# Side-chain swaps in a nanobody directed at a glutaredoxin-like protein

The target is a glutaredoxin-like domain-containing protein from Actinomycetes: MNDQSGDSTAEASTAPATTAPVTVTLMVRRTCGSCARVREQISPVCAALGVRLEVVDVDAETALAVEFGDRVPVVLVDDEEIACWEIDDEELEDAVRAARAARA

The starting binder is a nanobody (VHH) of 123 residues: EVQVVESGGGLVQPGGSLRLSCAASGFPPDVIVISMAWYRQAPGNQHERVAIILLQTMTHYPDSVKGRFTISRDNAKNTGYLQMNSLKSEDTAVYYCARLVQLAEDLPTYDYWGQGTQVTVSS

Predicted starting complex, target first:
Amino acid sequence: MNDQSGDSTAEASTAPATTAPVTVTLMVRRTCGSCARVREQISPVCAALGVRLEVVDVDAETALAVEFGDRVPVVLVDDEEIACWEIDDEELEDAVRAARAARA
Amino acid sequence: EVQVVESGGGLVQPGGSLRLSCAASGFPPDVIVISMAWYRQAPGNQHERVAIILLQTMTHYPDSVKGRFTISRDNAKNTGYLQMNSLKSEDTAVYYCARLVQLAEDLPTYDYWGQGTQVTVSS
């Protein structure tokens, strides 16, 4: 259930019953020092927002390494790239809220 | 125990369609499914990847099947699908579903394969 205001959520009888959870993905490499920093920074932001954070090693799959490997760390929200190398907390929060609104 | 099971194969005439299913069970609660892919193997050939979905939505197909095959996933059922249209005799093969997964805190990846389902396109 999404909470976008101080009021109750929309009435359940007519609103879509399903809001799929938003996922934040951090694309990383094992040898990337800044990847660890960004992971530590965004982990509590994701926890506070109640979203799943998935940390994915780009070298697990060649297609991911080709697409993202030169730009790690890369932050995706529902597979859409939001930022690479750095992200501020508000930028991530805004992207998550926008993704939730799009799913509703 | 992790299981990956394909179904939906069979005999079909050229120009026909089939939908393959790939059901998975037994993954740890915090597993990350990096990719789901379909491979095929005809006798005497190596495995050919015919579809892959990376993460949730990023799909790729080789030219031999592009426009005819569509991969999709249903996370609620932990099931992937391969819709195969306009089938040709050269599509005859055993089709395998494969899942590449990663533990959230641990970077080793694991490849899980089903046993395969036969697709035969013959007049």

All structures and binding effects described here are computed, and none is measured. Residues are numbered sequentially along each chain, without an antibody numbering scheme.

The site spans target strands and the neighbouring helical and loop surface, mixing hydrophobic side chains with charged ones. In the starting model, the binder's CDR1 makes backbone hydrogen bonds to target Arg52 through Asp30 and Val31, while its Ile32 and Ile34 rest on target Glu54 and Val56. In CDR2, Leu54 lies against target Glu61, Ala63 and Leu64, Gln56 and Thr57 hydrogen-bond to target Asp79, and Met58 meets target Phe68. CDR3 places Leu100 on target Ala60 and bonds Gln102 to the backbone of target Val55. Framework Arg49 adds a salt bridge to target Glu61. Each variant is made from the running best, initially this design, and compared with it.

1. L54M+Q102W scores far below the starting design. The variant cannot be placed on the target with confidence, so its contacts are unknown. Methionine may fit less well than binder Leu54 against target Glu61, Ala63 and Leu64, and bulky tryptophan may fail to reproduce the hydrogen bond from binder Gln102 to target Val55. Either swap could be responsible, and neither is kept.

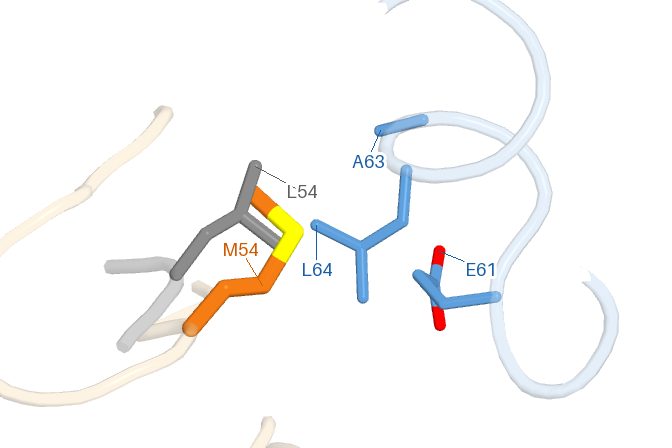
The L54M swap beside target Glu61, Ala63 and Leu64, with the old side chain in gray, the new one in orange and target residues in blue. In every panel, a dashed line is a polar contact in that particular model; only those that persist from model to model count as bonds in the text.

2. With I32T, predicted binding is weaker. The threonine still lies against target Glu54 and adds hydrogen bonds to it and to target Arg52, while binder Glu105 gains contact with target Val55. These additions do not explain the decline. Possibly the new bonds fail to repay the loss of hydrophobic bulk and the cost of stripping water from a hydroxyl.

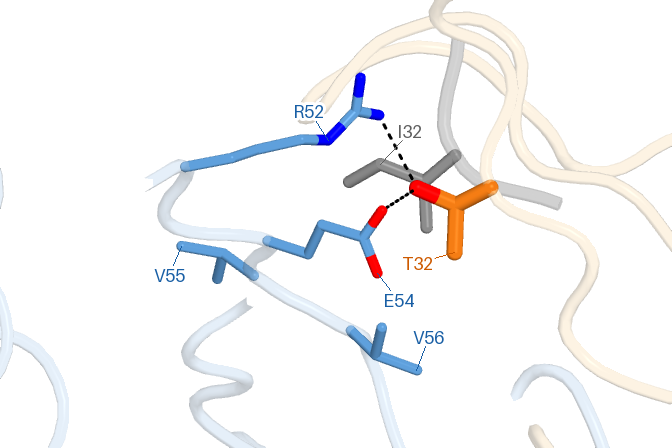
The I32T swap with target Arg52, Glu54, Val55 and Val56.

3. L55A ranks far worse than the starting design. Binder Leu55 only grazes target Thr25, Met27, Val56, Leu76 and Asp79, yet with alanine no reliable binding arrangement emerges. The leucine probably covers this largely hydrophobic patch, or supports the shape of CDR2, in a way that a methyl group cannot.

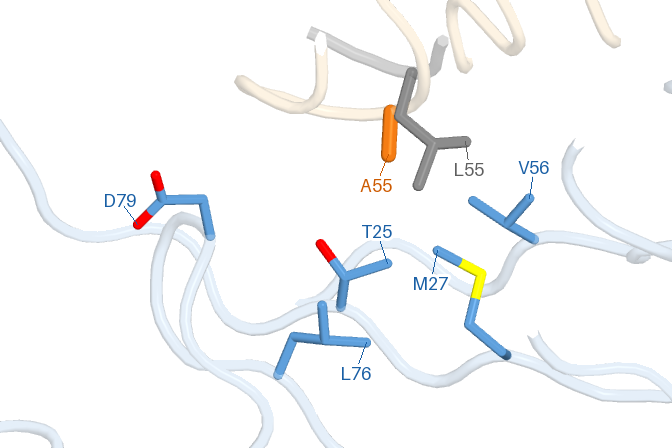
The L55A swap with target Thr25, Met27, Val56, Leu76 and Asp79.

4. Predicted binding is far weaker for Q56N+L107Q, and the binder's position becomes uncertain. Binder Gln56 originally rests against target Asp79 and makes a backbone hydrogen bond to it, an arrangement that the shorter asparagine may disturb. Binder Leu107 has no consistent target contact in the starting design, although a polar replacement could alter CDR3. The two effects cannot be separated.

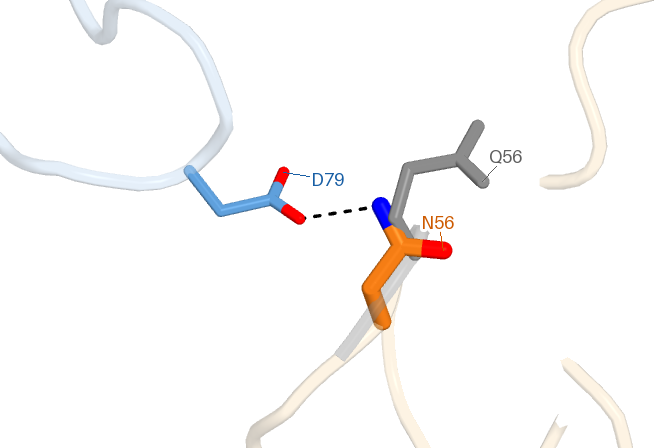
The Q56N swap beside target Asp79.

5. M36V+P108E scores above the starting design and becomes the running best. Binder position 36 has no regular target contact before or after, and Glu108 only brushes target Arg30, which the proline did not engage. The clearer changes are nearby: binder Asp106 gains a backbone hydrogen bond to target Arg30, and binder Leu107 settles against target Asp57. Meanwhile, binder Asp30 loses its bond to target Arg52, and binder Leu54 its contact with target Ala63. Removing proline may free CDR3 to approach the target, but Val36 could also reshape the loops. Both swaps are carried forward.

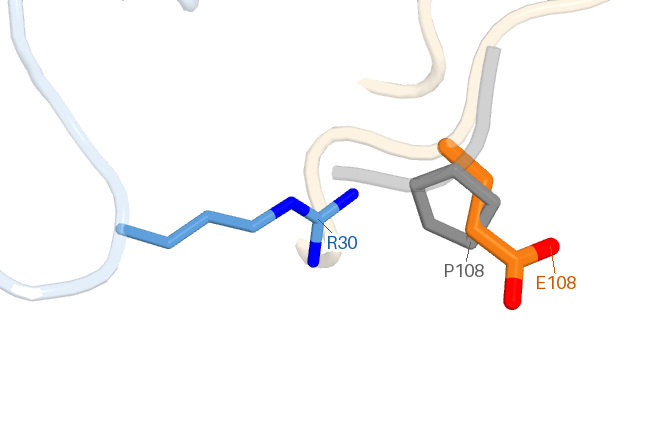
The P108E swap beside target Arg30.

6. L55S falls far below the running best. The leucine makes light contact with target Met27, Val56, Leu64, Leu76 and Asp79, whereas the serine variant yields no trustworthy complex. Since alanine and serine each fail as single swaps, the likely requirement at binder position 55 is nonpolar bulk, however slight its individual contacts look.

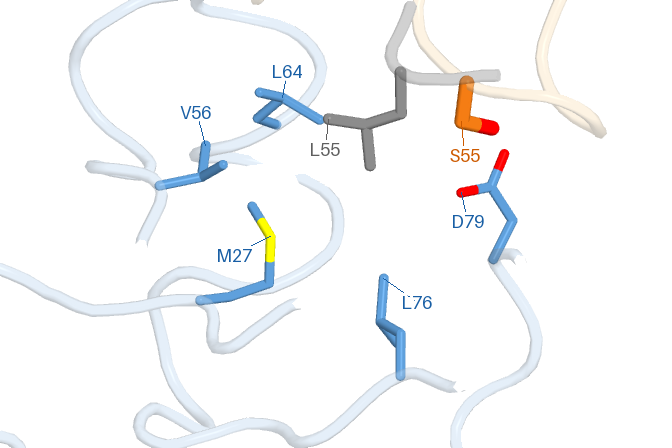
The L55S variant laid onto the earlier design's pose, with target Met27, Val56, Leu64, Leu76 and Asp79.

7. I32R+L107S ranks far worse. Binder Ile32 lay against target Glu54 and Val56, and arginine keeps the first contact while adding a hydrogen bond to target Thr25 and a salt bridge to target Asp79. Binder Leu107 lay against target Arg30 and Asp57, with a backbone hydrogen bond to the former, but serine merely skims target Val55. The binder shifts, making new contacts around target Ala63 while its Gln102 and Asp106 lose their bonds to target Asp57 and Arg30. A loosened CDR3 plausibly outweighs the new polar contacts, though either swap might cause the shift.

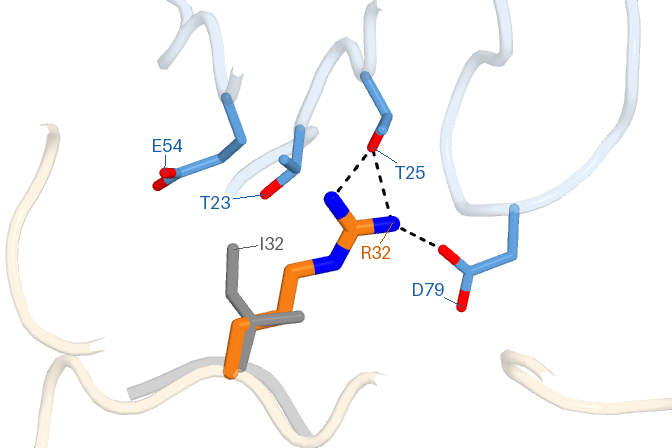
The I32R swap, with the old binder laid onto the new pose, near target Thr23, Thr25, Glu54 and Asp79.

8. P29A scores level with the running best and is not adopted. Neither proline nor alanine at this CDR1 position maintains contact with the target. The result suggests that the loop does not depend on the rigidity of the proline ring.

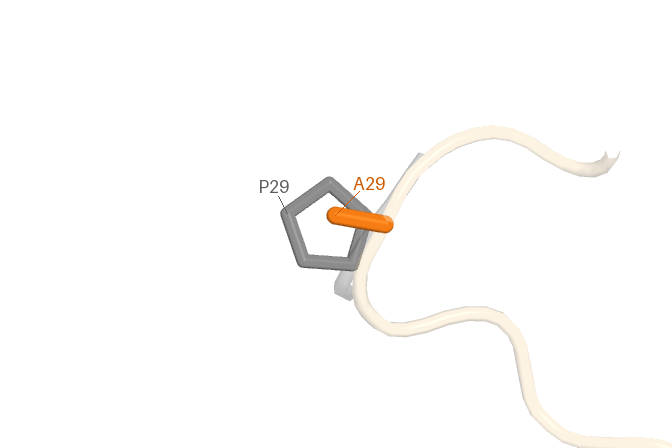
The P29A swap, with no target residue close enough to be drawn.

9. I34V+D106Y leaves predicted binding essentially unchanged. Valine, one carbon smaller than isoleucine, preserves the contact with target Val56. Tyrosine loses the backbone hydrogen bond that binder Asp106 made to target Arg30 and touches that residue only lightly. Both positions appear tolerant, unless opposing effects cancel, and the running best stands.

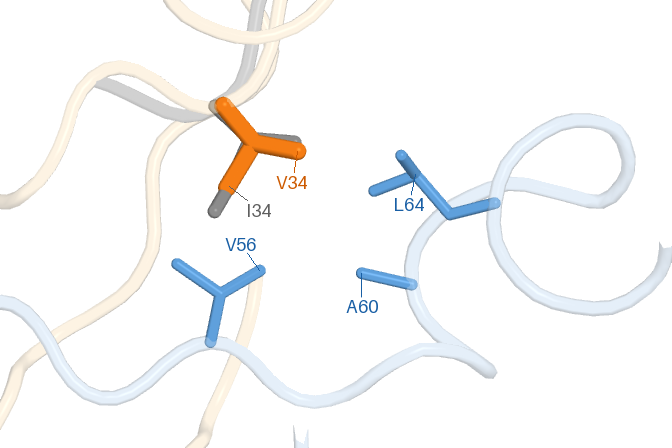
The I34V swap with target Val56, Ala60 and Leu64.

10. Q56R gives stronger predicted binding and is carried forward. Arginine retains the glutamine's contact and backbone hydrogen bond with target Asp79, adds salt bridges to target Glu54 and Asp79, and reaches target Thr23. Binder Leu55 and Thr57 also close against target Asp79. This single swap isolates the gain, which probably comes from placing a long, positive side chain between two carboxylates without sacrificing the existing backbone bond.

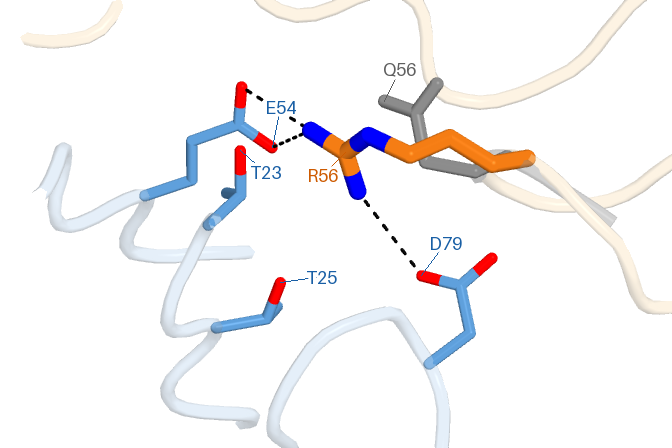
The Q56R swap with target Thr23, Thr25, Glu54 and Asp79.

11. V31Q+T109S ranks better and becomes the running best. Binder Gln31 makes the same backbone hydrogen bond to target Arg52 as valine did, and Ser109 touches target Ala60 more lightly than threonine. Elsewhere, binder Asp30 recovers its backbone bond to target Arg52 and binder Glu105 forms a salt bridge with target Arg39, while binder Ile32 leaves target Val56. The swapped residues' own contacts do not explain the gain, which may reflect small loop adjustments caused by either swap.

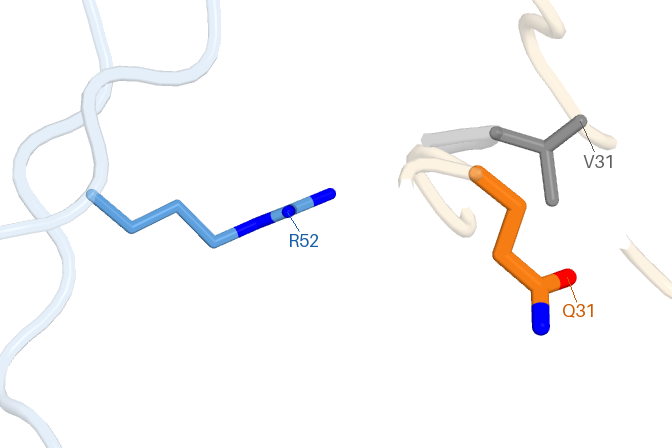
The V31Q swap beside target Arg52.

12. Q31V+D106S ranks about the same as the running best and is set aside. The backbone bonds from binder positions 30 and 31 to target Arg52 disappear, while Ser106, like the aspartate before it, only grazes target Arg30. Binder Leu107 and Glu108 lose their packing and salt bridge, respectively, with that same Arg30. Contacts gained by binder Ile32 with target Val56, and by binder Leu100 with target Glu61, may compensate. Glutamine thus seems dispensable at position 31, although the second swap prevents a clean test.

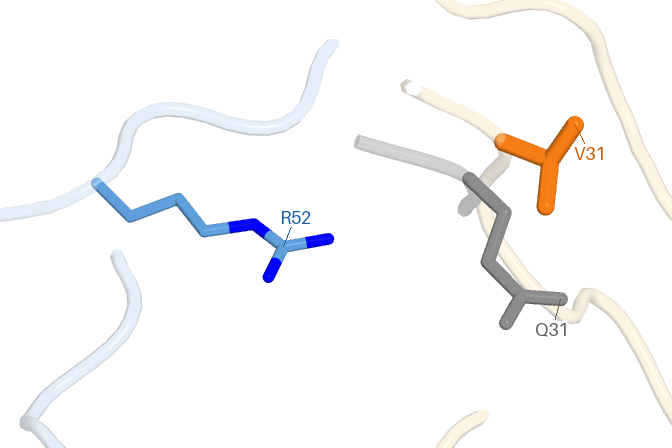
The Q31V swap beside target Arg52.

13. E105G makes no appreciable difference to predicted binding, and the glutamate stays. Glycine removes the salt bridge to target Arg39 and supplies no lasting contact in its place. That bridge apparently contributes little, as is common when water competes for both partners of an ion pair.

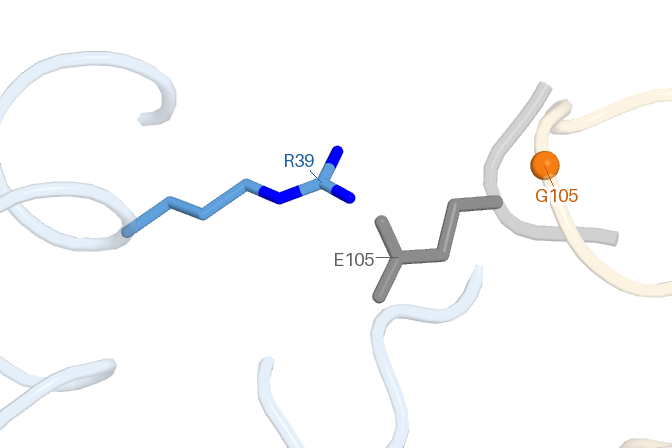
The E105G swap beside target Arg39.

14. T57H+L107N scores far below the running best. Histidine keeps the threonine's hydrogen bonding to target Asp79 but loses its close packing. Asparagine gives up all that binder Leu107 provided: a backbone hydrogen bond to target Arg30 and contacts with target Arg30, Val55 and Asp57. The bridge from binder Glu105 to target Arg39 also goes. Losing the leucine's nonpolar surface seems the likelier cause, but the histidine may share in it.

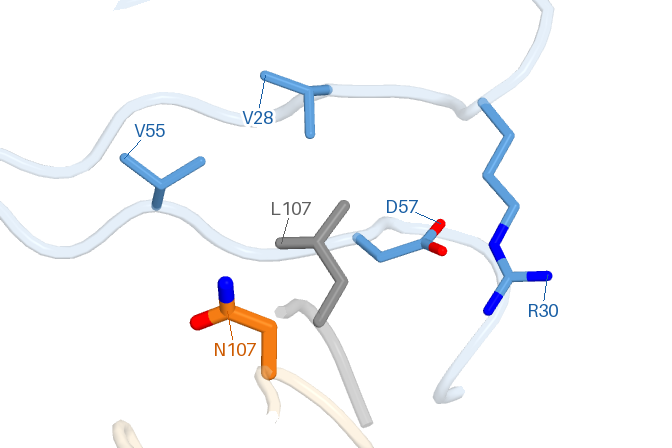
The L107N swap with target Val28, Arg30, Val55 and Asp57.

15. L100I ranks alongside the running best and is not kept. Leucine rests on target Ala60, whereas its isomer, branched nearer the backbone, only skims target Ala60 and Glu61. Binder Ile34 and Leu55 gain contacts with target Ala60 and Met27, and binder Ser35 hydrogen-bonds to target Glu61. Against this, binder Arg56 loses packing with target Asp79, and binder Glu108 its bridge to target Arg30. The changes appear to balance.

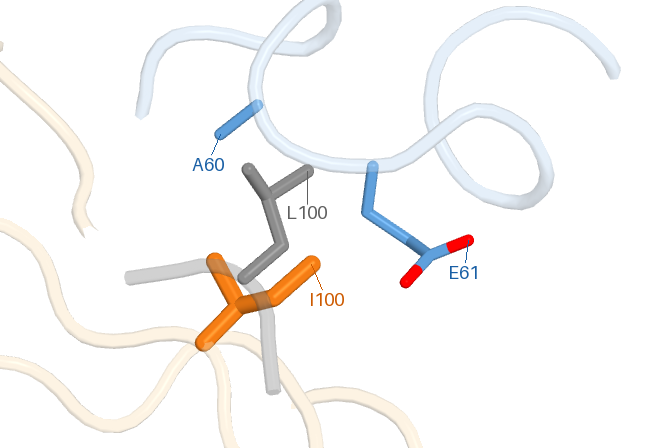
The L100I swap with target Ala60 and Glu61.

16. For P29S, predicted binding is about the same, so the proline remains. Both residues make only glancing contact with target Arg52. Together with the alanine variant, this suggests that binder position 29 accepts small side chains, whether polar or not.

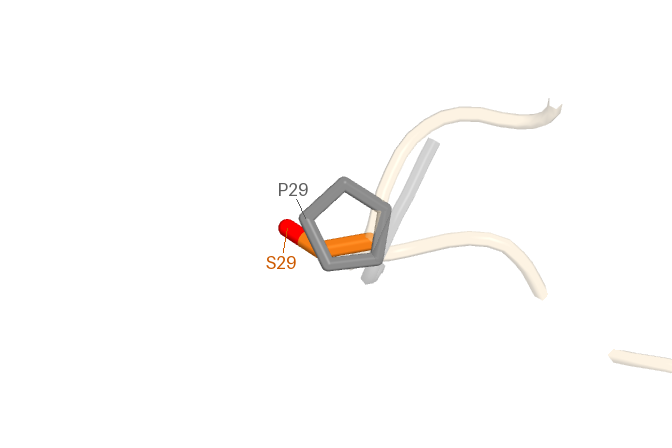
The P29S swap, with no target residue near enough to be shown.

17. D30E+T57S ranks far worse than the running best. Binder Glu30 preserves the backbone bond to target Arg52, but Ser57 loses the threonine's hydrogen bonds and packing with target Asp79. Binder Leu55 also draws away from that aspartate, and binder Arg56 loses both its backbone bond there and its bridge to target Glu54. New contacts with target Val56, Glu61 and Leu76 evidently do not compensate. Threonine's methyl group may help orient its hydroxyl and the surrounding loop, although an effect of D30E cannot be excluded.

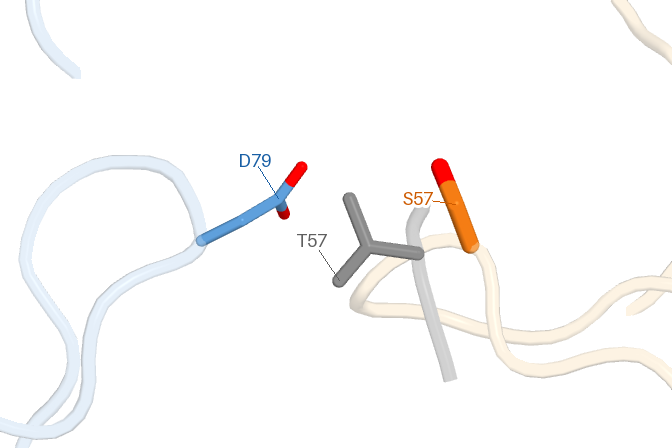
The T57S swap beside target Asp79.

18. R56Y+S109D weakens predicted binding, and neither swap is kept. Tyrosine lies against target Glu54 and Asp79, hydrogen-bonds to the former and keeps the backbone bond to the latter, but cannot form the arginine's salt bridges. Binder Asp109 sits more firmly on target Ala60 than serine did, joined by binder Ile34, while binder Leu55 moves from target Asp79 to Val56. Lost charge complementarity is a reasonable explanation, though the added aspartate may also be unfavourable near this acidic surface.

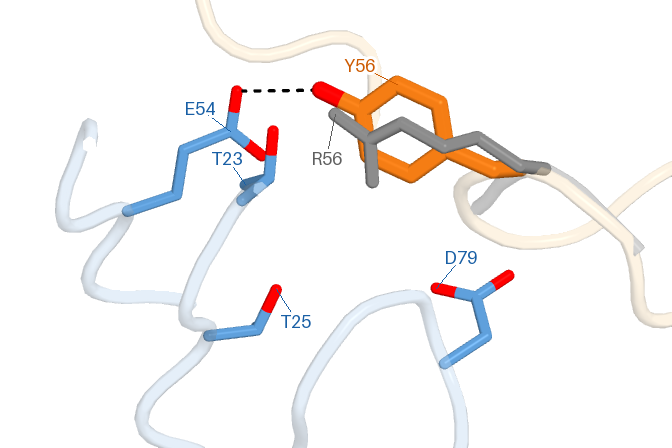
The R56Y swap with target Thr23, Thr25, Glu54 and Asp79.

The best design overall is variant 11, which carries V31Q+M36V+Q56R+P108E+T109S, ranks far better than the start and has a confidently predicted interface. Its sequence is: EVQVVESGGGLVQPGGSLRLSCAASGFPPDQIVISVAWYRQAPGNQHERVAIILLRTMTHYPDSVKGRFTISRDNAKNTGYLQMNSLKSEDTAVYYCARLVQLAEDLESYDYWGQGTQVTVSS

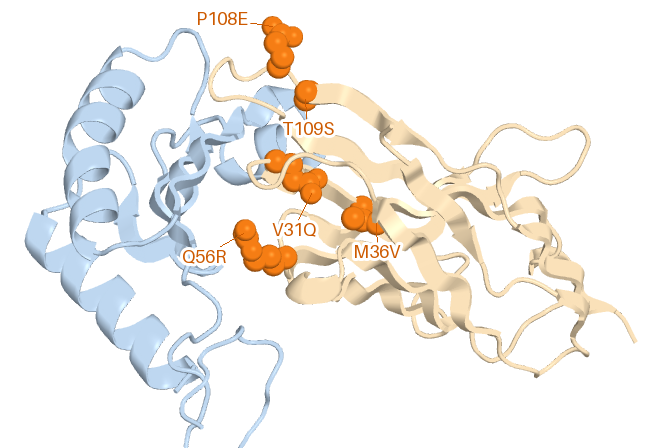
The whole final complex, with the target in pale blue, the binder in pale orange and side chains that differ from the start as orange spheres.

Against this target, the predictions favour an interface built around CDR2 and target Asp79. Binder position 55 calls for a large hydrophobic side chain such as leucine, and position 56 does best with arginine, which bridges target Glu54 and Asp79. Single swaps support both preferences, as well as isoleucine over threonine at position 32. Paired swaps suggest, less firmly, keeping binder Thr57 against target Asp79 and binder Leu107 against target Arg30, Val55 and Asp57. The same caution applies to binder Leu54, near target Leu64, and binder Gln102, which bonds to the target backbone. Val36 with Glu108, and Gln31 with Ser109, are supported only as pairs.

Binder positions 29, 34, 100, 105 and 106 accept the replacements tried with little predicted change. The predictions argue against shrinking Leu55 and, more tentatively, against making position 107 polar, replacing Thr57 or removing the charge at position 56. They favour adding polar contacts where these complement the target's acidic residues and leave the hydrophobic packing and backbone hydrogen bonds intact.